Q: How does a small helical binder grip a surface where acids and amides sit among a tyrosine and a few aliphatic side chains? Polar groups that give up water need new partners, while nonpolar ones need a close fit. The target is an HTH MerR-type domain-containing protein from Lactobacillaceae.

Target sequence: MKIDAVAKQFNISTATIRYYEREGLLGPVKRVNSIRQFESTDLDRIDFILCVKECGMTLGQIKYFLAIYQKGDDTIGERLTILQDQLVQSEEKVKQLKRSMQHLKTKIEDVKQLQVK

Starting minibinder, 67 residues: SEEEFLKTQYAYAGQARALLRAPEVDADGIRRLIAALRELLEENPDGDPAARQSLEDYIRMLSEKAS

Structure prediction before any mutation:
């Protein structure tokens, strides 16, 4: 798959994809006649990067995760800790959002009572 | 370094989760870890923002458990 098709599929710029390769998050991507050819493993890696970035991991944290992943099975415990930490952070955001929603429900009801008068 | 900051942050995050999940409250262990988390924040003001937020969240959660 060529870079333009990958960019369209993931709704990201071709510049972002080149940046991921340059920073070592992705690749190196195979070239055929000097044209990047993305394989299923490259697409899975882009999907992973975008997924954990949406969950609040920074590119620095993703770089760190991928660097220790390449060191092999001795880092499984540390990789698990990174993912567990991200889950805790996501759970805290959900709790905060639920509290905000309850405040909003109360405010909606307060305003509705003003209308009755 | 940023790599050293992240390595230490994730090690402390693991310790925080263990203390939070324990059925008993280890107040001395919690107090010591909170001090370590604060020191790590102070030493790394330009550290990764999400990692810094994780440290602040664990300080809050540990403080609530010990109170």
């Amino acid at each position: 798959m060529k870079i333009d098709a990958v960019a369209k599929q993931f709704n990201i710029s071709t510049a972002t994809i080149r940046y991921y390769e340059r920073e070592g998050l992705l690749g190196p991507v195979k070239r055929v006649n000097s044209i990047r050819q993305f394989e299923s493993t490259d697409l899975d890696r882009i999907d992973f990067i975008l997924c954990v970035k949406e969950c609040g991991m920074t590119l620095g944290q993703i770089k760190y995760f991928l660097a220790i992943y390449q060191k092999g099975d001795d880092t499984i415990g540390e990789r698990l800790t990174i993912l567990q930490d991200q889950l805790v952070q996501s759970e805290e955001k959900v709790k905060q959002l639920k509290r905000s929603m309850q405040h909003l429900k109360t405010k909606i009801e307060d305003v509705k009572q003003l209308q009755v008068k | 370094s940023e790599e050293e900051f992240l390595k230490t942050q994730y090690a402390y995050a693991g310790q925080a989760r263990a203390l939070l999940r324990a059925p008993e409250v280890d107040a001395d262990g919690i107090r010591r870890l909170i001090a370590a988390l604060r020191e790590l924040l102070e030493e790394n003001p330009d550290g990764d923002p999400a990692a810094r937020q994780s440290l602040e969240d664990y300080i809050r959660m540990l403080s609530e458990k010990a109170s």

A: The binder mainly uses helices 1 and 3, both of which reach target D85. Helix 1 also covers target Y64, while helix 3 extends to target E92. Every structure and binding effect here is computed rather than measured.

Q: What happens with Y58I+R60H, in binder helix 3?

A: This mutant comes out far behind in the prediction. In the parent sequence, meaning the best design so far, Y58 hydrogen-bonds to target D85 and rests against target V88, while R60 forms a salt bridge with target E92. Isoleucine has no hydroxyl, and histidine is shorter than arginine and mostly neutral. The mutant cannot be placed reliably, and the two effects cannot be separated here.

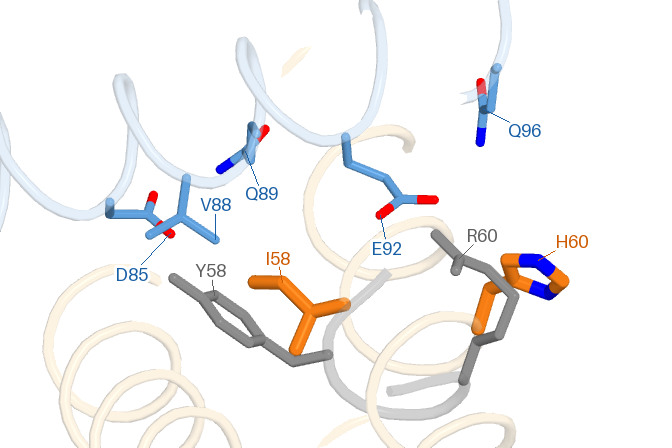
Y58I+R60H near target D85, V88, Q89, E92 and Q96, with old side chains gray, new ones orange and target residues blue. Dashes in these pictures mark polar contacts in a single prediction; the text counts only contacts that most of the models share.

Q: And S54T, on the same helix?

A: It comes out behind. Binder S54 hydrogen-bonds to target D85 and lies against target Q89. Threonine keeps a hydroxyl, but its added methyl may crowd the site or turn that hydroxyl away. Without a dependable pose, this remains an inference.

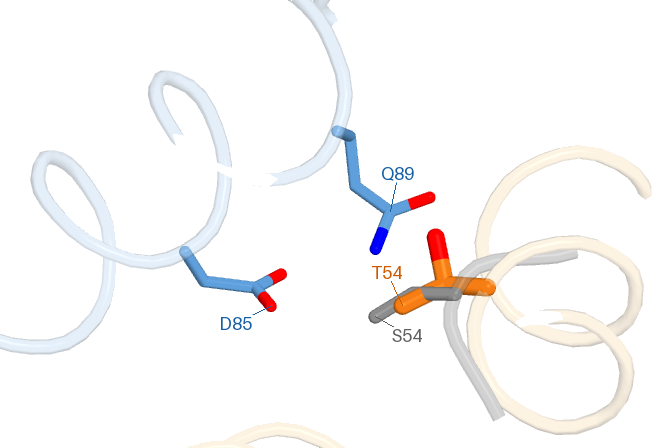
S54T beside target D85 and Q89.

Q: How does Y10W+G14Y fare in helix 1?

A: The prediction puts it behind. Binder Y10 hydrogen-bonds to target Q61 and nestles against target Y64, I82 and D85. Tryptophan keeps those neighbors but loses the hydrogen bond, and binder L6 loses contact with target Y64. Position 14 only grazes target T81 as either glycine or tyrosine, so the added ring seems to offer little in return.

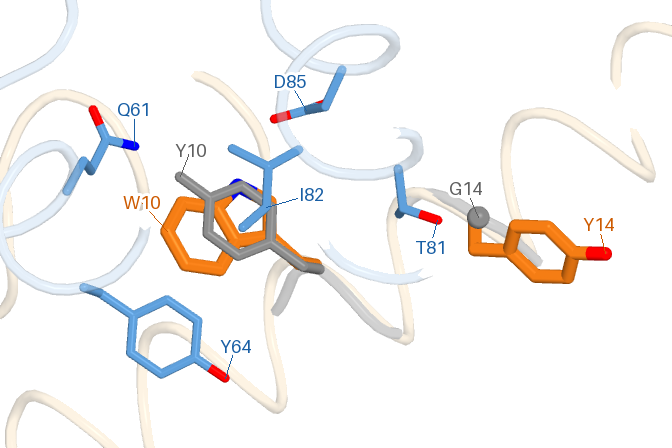
Y10W+G14Y with target Q61, Y64, T81, I82 and D85.

Q: What about L6A, a turn earlier?

A: That falls far behind, with no trustworthy bound arrangement. Binder L6 leans on target Y64. Leucine offers an aromatic ring a broad nonpolar surface, and trimming it to a methyl plausibly removes much of that support.

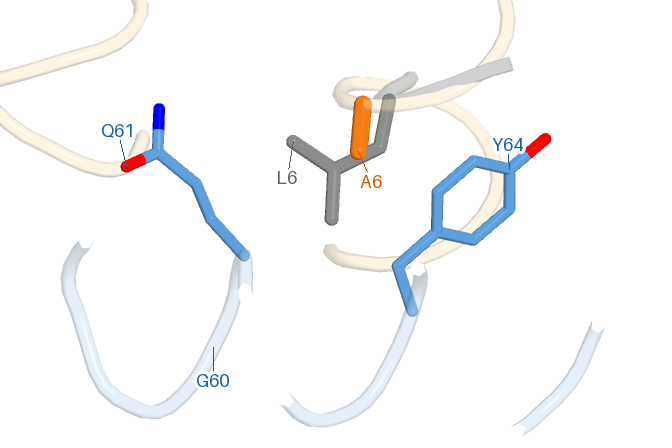
L6A near target G60, Q61 and Y64.

Q: Where does A13H+M61Y land?

A: Far behind the parent sequence. A13 in binder helix 1 sits against target D85, and M61 in helix 3 lies along target V88 and E92. Rigid rings may fit poorly where a methyl and a flexible chain sit, but the mutant's placement is uncertain and neither replacement can be singled out.

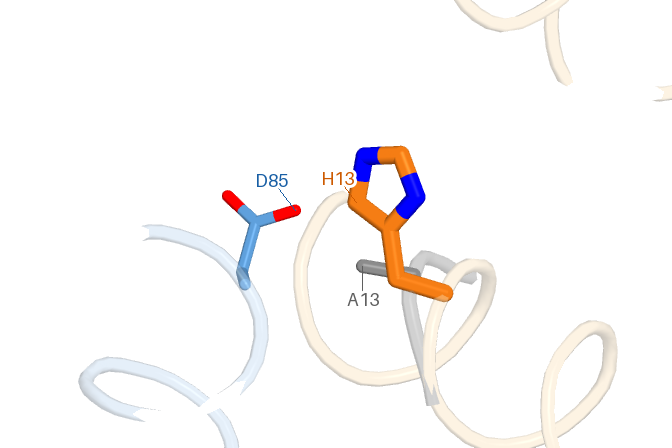
A13H beside target D85, with the mutant laid onto the parent sequence's pose.

Q: What does E3D+Y10N do to helix 1?

A: The mutant comes out far behind and has no convincing pose. Binder E3 and Y10 both touch target Y64, and both replacements shorten the side chain. Asparagine can hydrogen-bond, but probably cannot match tyrosine's reach toward target Q61 or its broad ring surface.

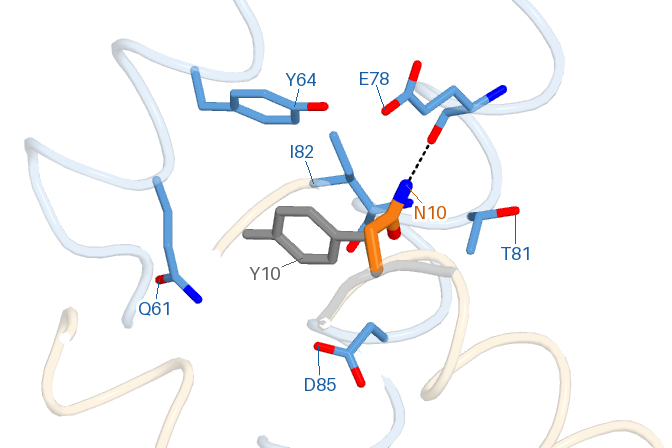
Y10N among target Q61, Y64, E78, T81, I82 and D85.

Q: And Y10L+M61I?

A: It comes out behind in the prediction. Leucine offers nonpolar bulk but no hydroxyl for target Q61, while isoleucine puts a branch near the binder backbone opposite target V88 and E92. Either could matter, and the modelled complex is too uncertain to show new contacts.

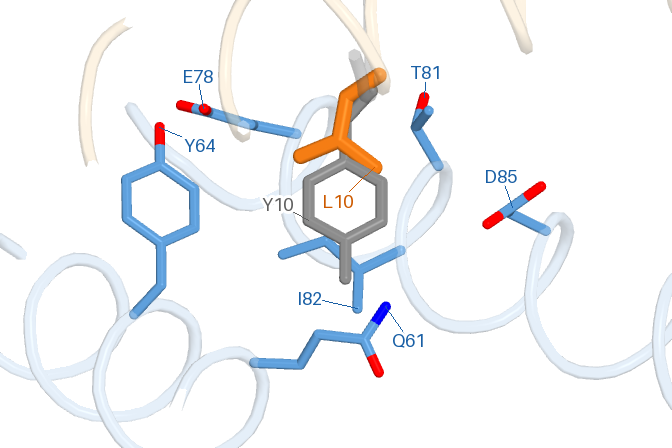
Y10L among target Q61, Y64, E78, T81, I82 and D85.

Q: Suppose the pair is R60Y+M61I?

A: Then the mutant lands far behind, again without a reliable pose. Tyrosine cannot reproduce the charge pairing of binder R60 with target E92, and isoleucine reshapes the adjacent nonpolar contact. M61I is shared with the previous mutant, but neither isolates its effect.

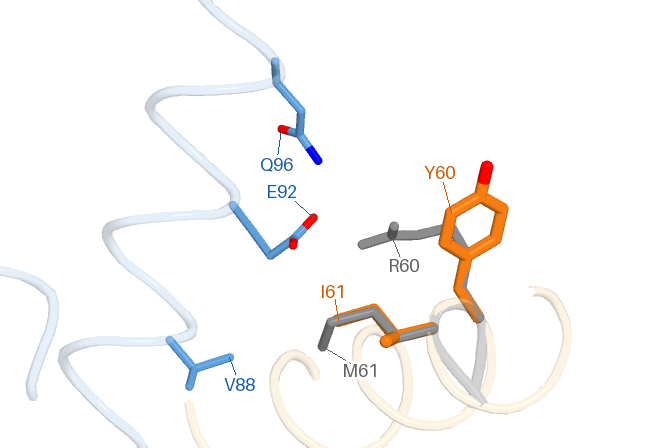
R60Y+M61I near target V88, E92 and Q96, overlaid on the parent sequence's pose.

Q: How about L6E+A50T?

A: This also comes out far behind. Glutamate puts a charge where leucine meets target Y64. Threonine enlarges a helix 3 residue that only brushes target T58, Q61 and Q89. The new contacts are unresolved, though L6A suggests that losing the leucine could be enough.

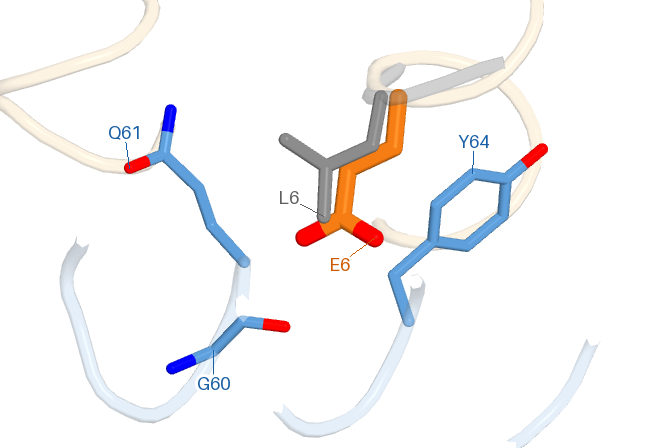
L6E near target G60, Q61 and Y64, superimposed on the parent sequence's pose.

Q: What follows from D57T, in helix 3?

A: It comes out ahead in the prediction and becomes the parent sequence. Binder D57 has no persistent partner on the target, whereas T57 hydrogen-bonds to target Q89 and fits against both Q89 and E92. A hydroxyl and a methyl seem well matched to these long polar side chains, and removing a negative charge near target E92 may also help.

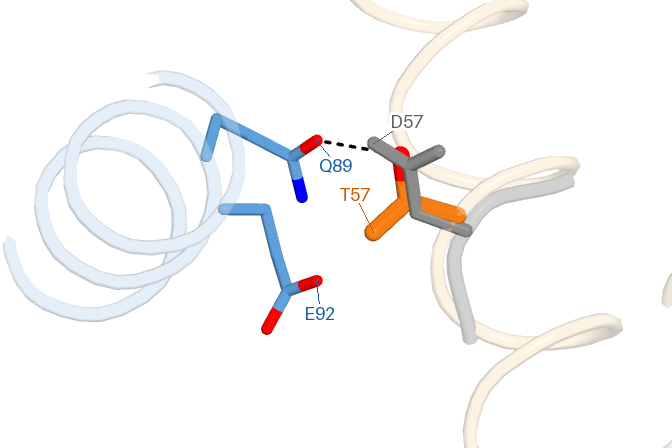
D57T beside target Q89 and E92.

Q: With T57 carried forward, what does K7L+A50E give?

A: A mutant far behind the new parent sequence, with no well-defined placement. K7 in binder helix 1 lies against target Y64, and leucine changes both its reach and its charge. Binder A50 skims target T58 and Q61, where glutamate may be too large or costly to strip of water. Either replacement could be responsible.

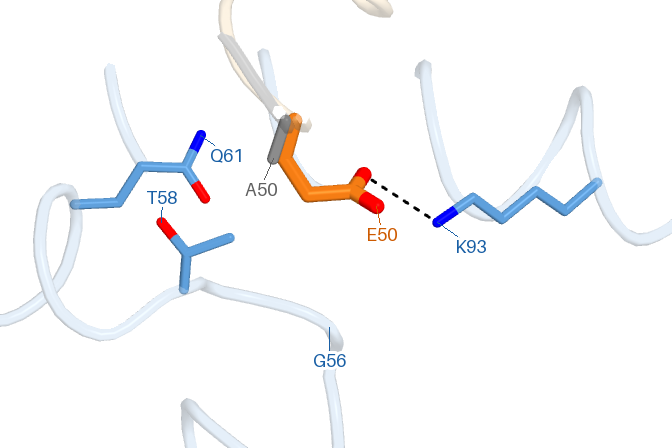
A50E near target G56, T58, Q61 and K93.

Q: And Y58M by itself?

A: The prediction leaves it far behind. Tyrosine's hydrogen bond to target D85 and its contact with target V88 give way to a glancing touch on D85. Binder R17 also loses contact with target V88. This single replacement suggests that the site favors a rigid ring presenting a hydroxyl to the carboxylate, which fits Y58I+R60H too.

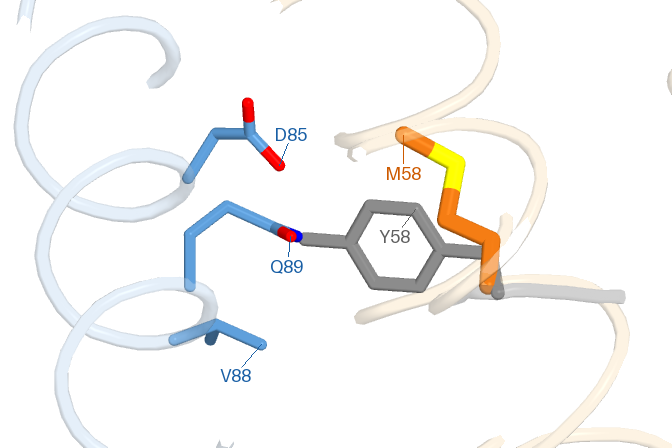
Y58M with target D85, V88 and Q89.

Q: What is the result for Y10F+A50S?

A: It comes out far behind. Binder F10 still contacts target Q61, Y64, I82 and D85, but lacks the hydrogen bond to Q61. Binder S50 makes only faint contacts, adding target G56 to T58 and Q61. The missing tyrosine hydroxyl is a plausible cause, although every mutant that enlarges position 50 also falls behind.

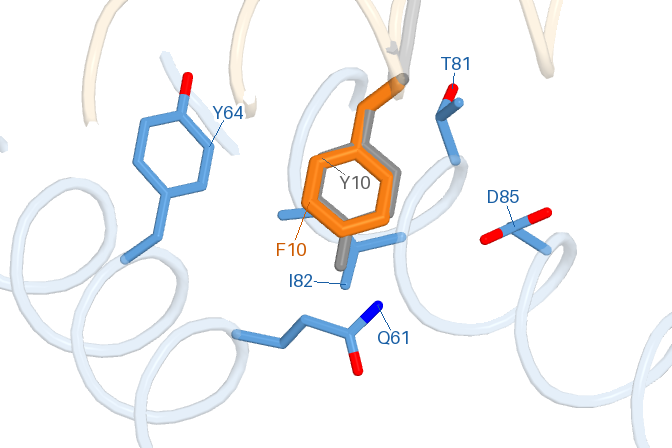
Y10F among target Q61, Y64, T81, I82 and D85.

Q: What about K65R, near the end of helix 3?

A: It comes out about level, so the parent sequence stays. Both residues are positive and neither keeps contact with the target, consistent with little change in predicted binding.

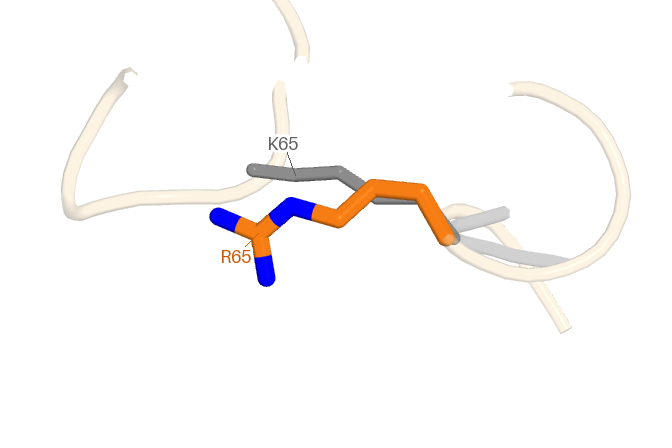
K65R, with no target residue close enough to draw.

Q: And A51G, toward that helix's other end?

A: The prediction is roughly unchanged, and the replacement is not kept. Alanine and glycine both merely brush target Q61, so the methyl appears to contribute little.

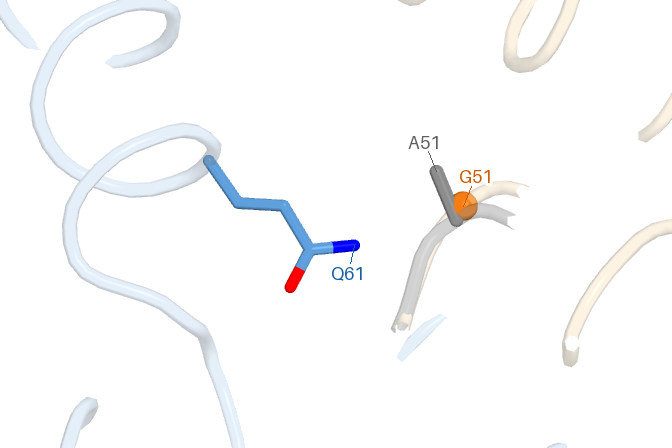
A51G beside target Q61.

Q: How does L6A+R60K compare?

A: It falls far behind. Binder A6 still touches target Y64, but K60 trades the salt bridge to target E92 for a position near the like charge of target R99. Binder Y10 loses its hydrogen bond to target Q61, and binder loop residue D48 loses its hydrogen bond and packing with target T58. L6A alone is far behind in the starting background, so repulsion need not be the main cause.

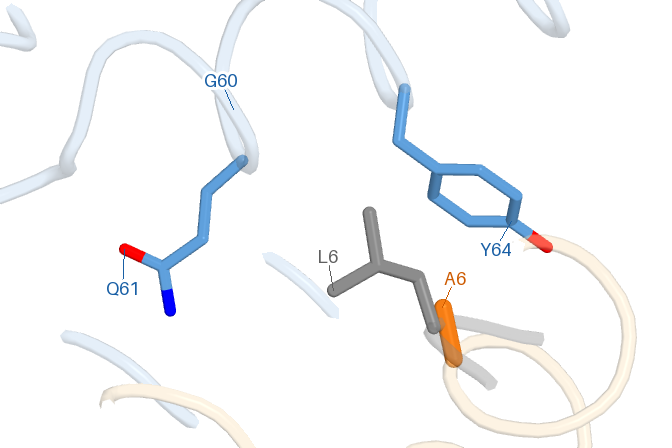
L6A with target G60, Q61 and Y64.

Q: What happens with R17M+K65R?

A: This mutant comes out ahead, and both replacements carry forward. In the parent sequence, R17 of helix 1 rests against target Q84 and V88. Methionine keeps those contacts and adds target D85, against which binder Y58 now also settles. An uncharged, flexible chain may suit the surface around that valine better. Binder R65 still has no lasting target contact and is level on its own, so R17M probably supplies the gain.

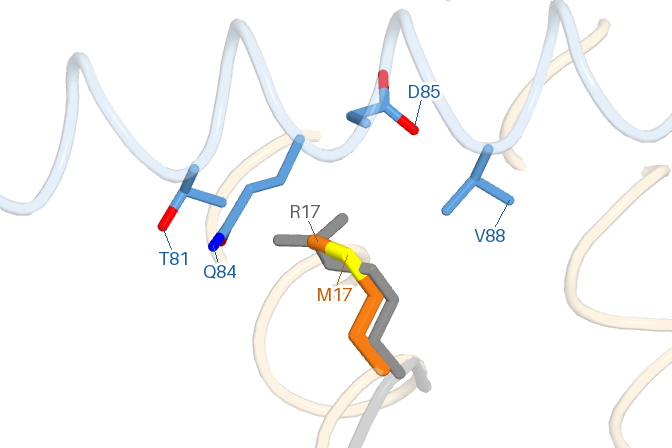
R17M near target T81, Q84, D85 and V88.

Q: And A50G+M61L, both in helix 3?

A: The prediction places it ahead, making it the parent sequence. Binder G50 grazes target T58 and Q61 just as alanine does. Binder L61 keeps contact with target E92 but loses V88, and binder S54 stops packing against target Q89. These contacts do not explain the gain, and neither replacement is tested alone.

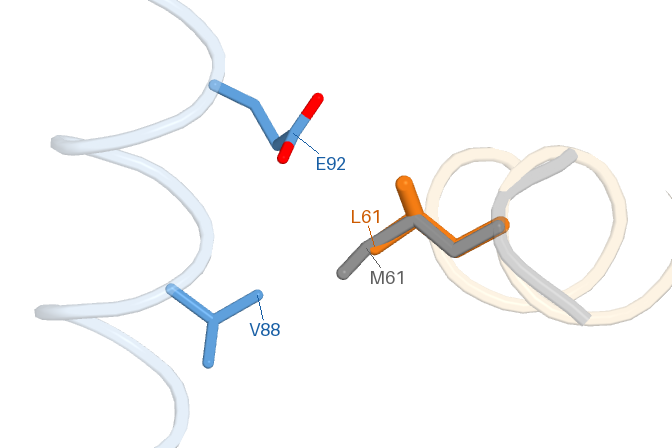
M61L beside target V88 and E92.

Q: What does the charge reversal R60E do?

A: It comes out about level, and R60 stays. The salt bridge to target E92 disappears, and glutamate finds no regular partner. That bridge therefore seems dispensable in this background, which cautions against blaming its loss for the earlier results involving position 60.

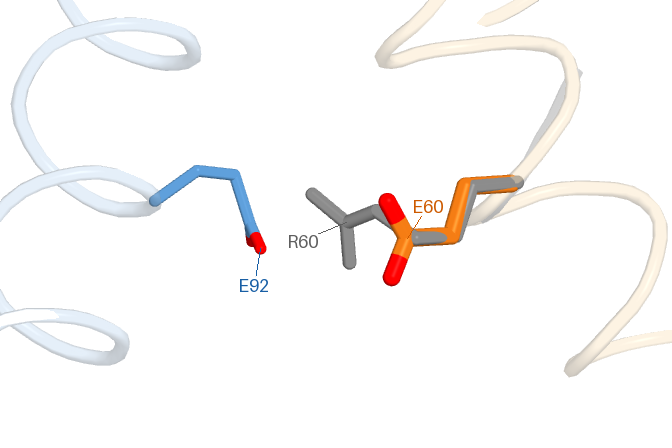
R60E near target E92.

Q: Which design is best overall?

A: The one carrying R17M+A50G+D57T+M61L+K65R, which comes out far ahead of the start in the prediction and has a confidently modelled interface.

Final sequence: SEEEFLKTQYAYAGQAMALLRAPEVDADGIRRLIAALRELLEENPDGDPGARQSLETYIRLLSERAS

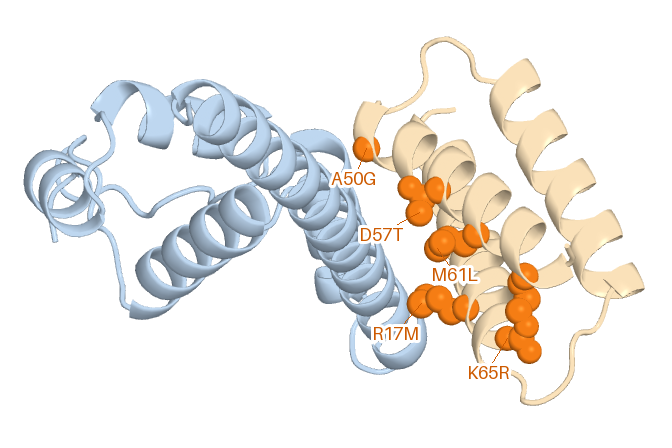
The whole final complex, with the target pale blue, the binder pale orange and side chains that differ from the start as orange spheres.

Q: So what does this target want from a binder?

A: The predictions favor neutral hydroxyl groups for its acids and amides. Binder Y58 and S54 hydrogen-bond to target D85, binder S54 and T57 to target Q89, and binder Y10 to target Q61. Single replacements support the choices at 54, 57 and 58, while the case for Y10 rests on paired ones. Binder D48 adds a hydrogen bond from the loop to target T58.

Around these, they favor fitted nonpolar surface: binder L6, flanked by E3 and K7, on target Y64, a small A13 against target D85, and M17 across target Q84, D85 and V88. Binder G50 and L61 are favored as a pair, while positions 51 and 65 tolerate the modest changes tried, and 60 tolerates glutamate.

They argue against shortening L6, replacing either interface tyrosine, branching S54 or leaving an acid at 57, and more tentatively against enlarging 13 or 50. Here, well-placed hydroxyls and close packing appear to matter more for predicted binding than the salt bridge does.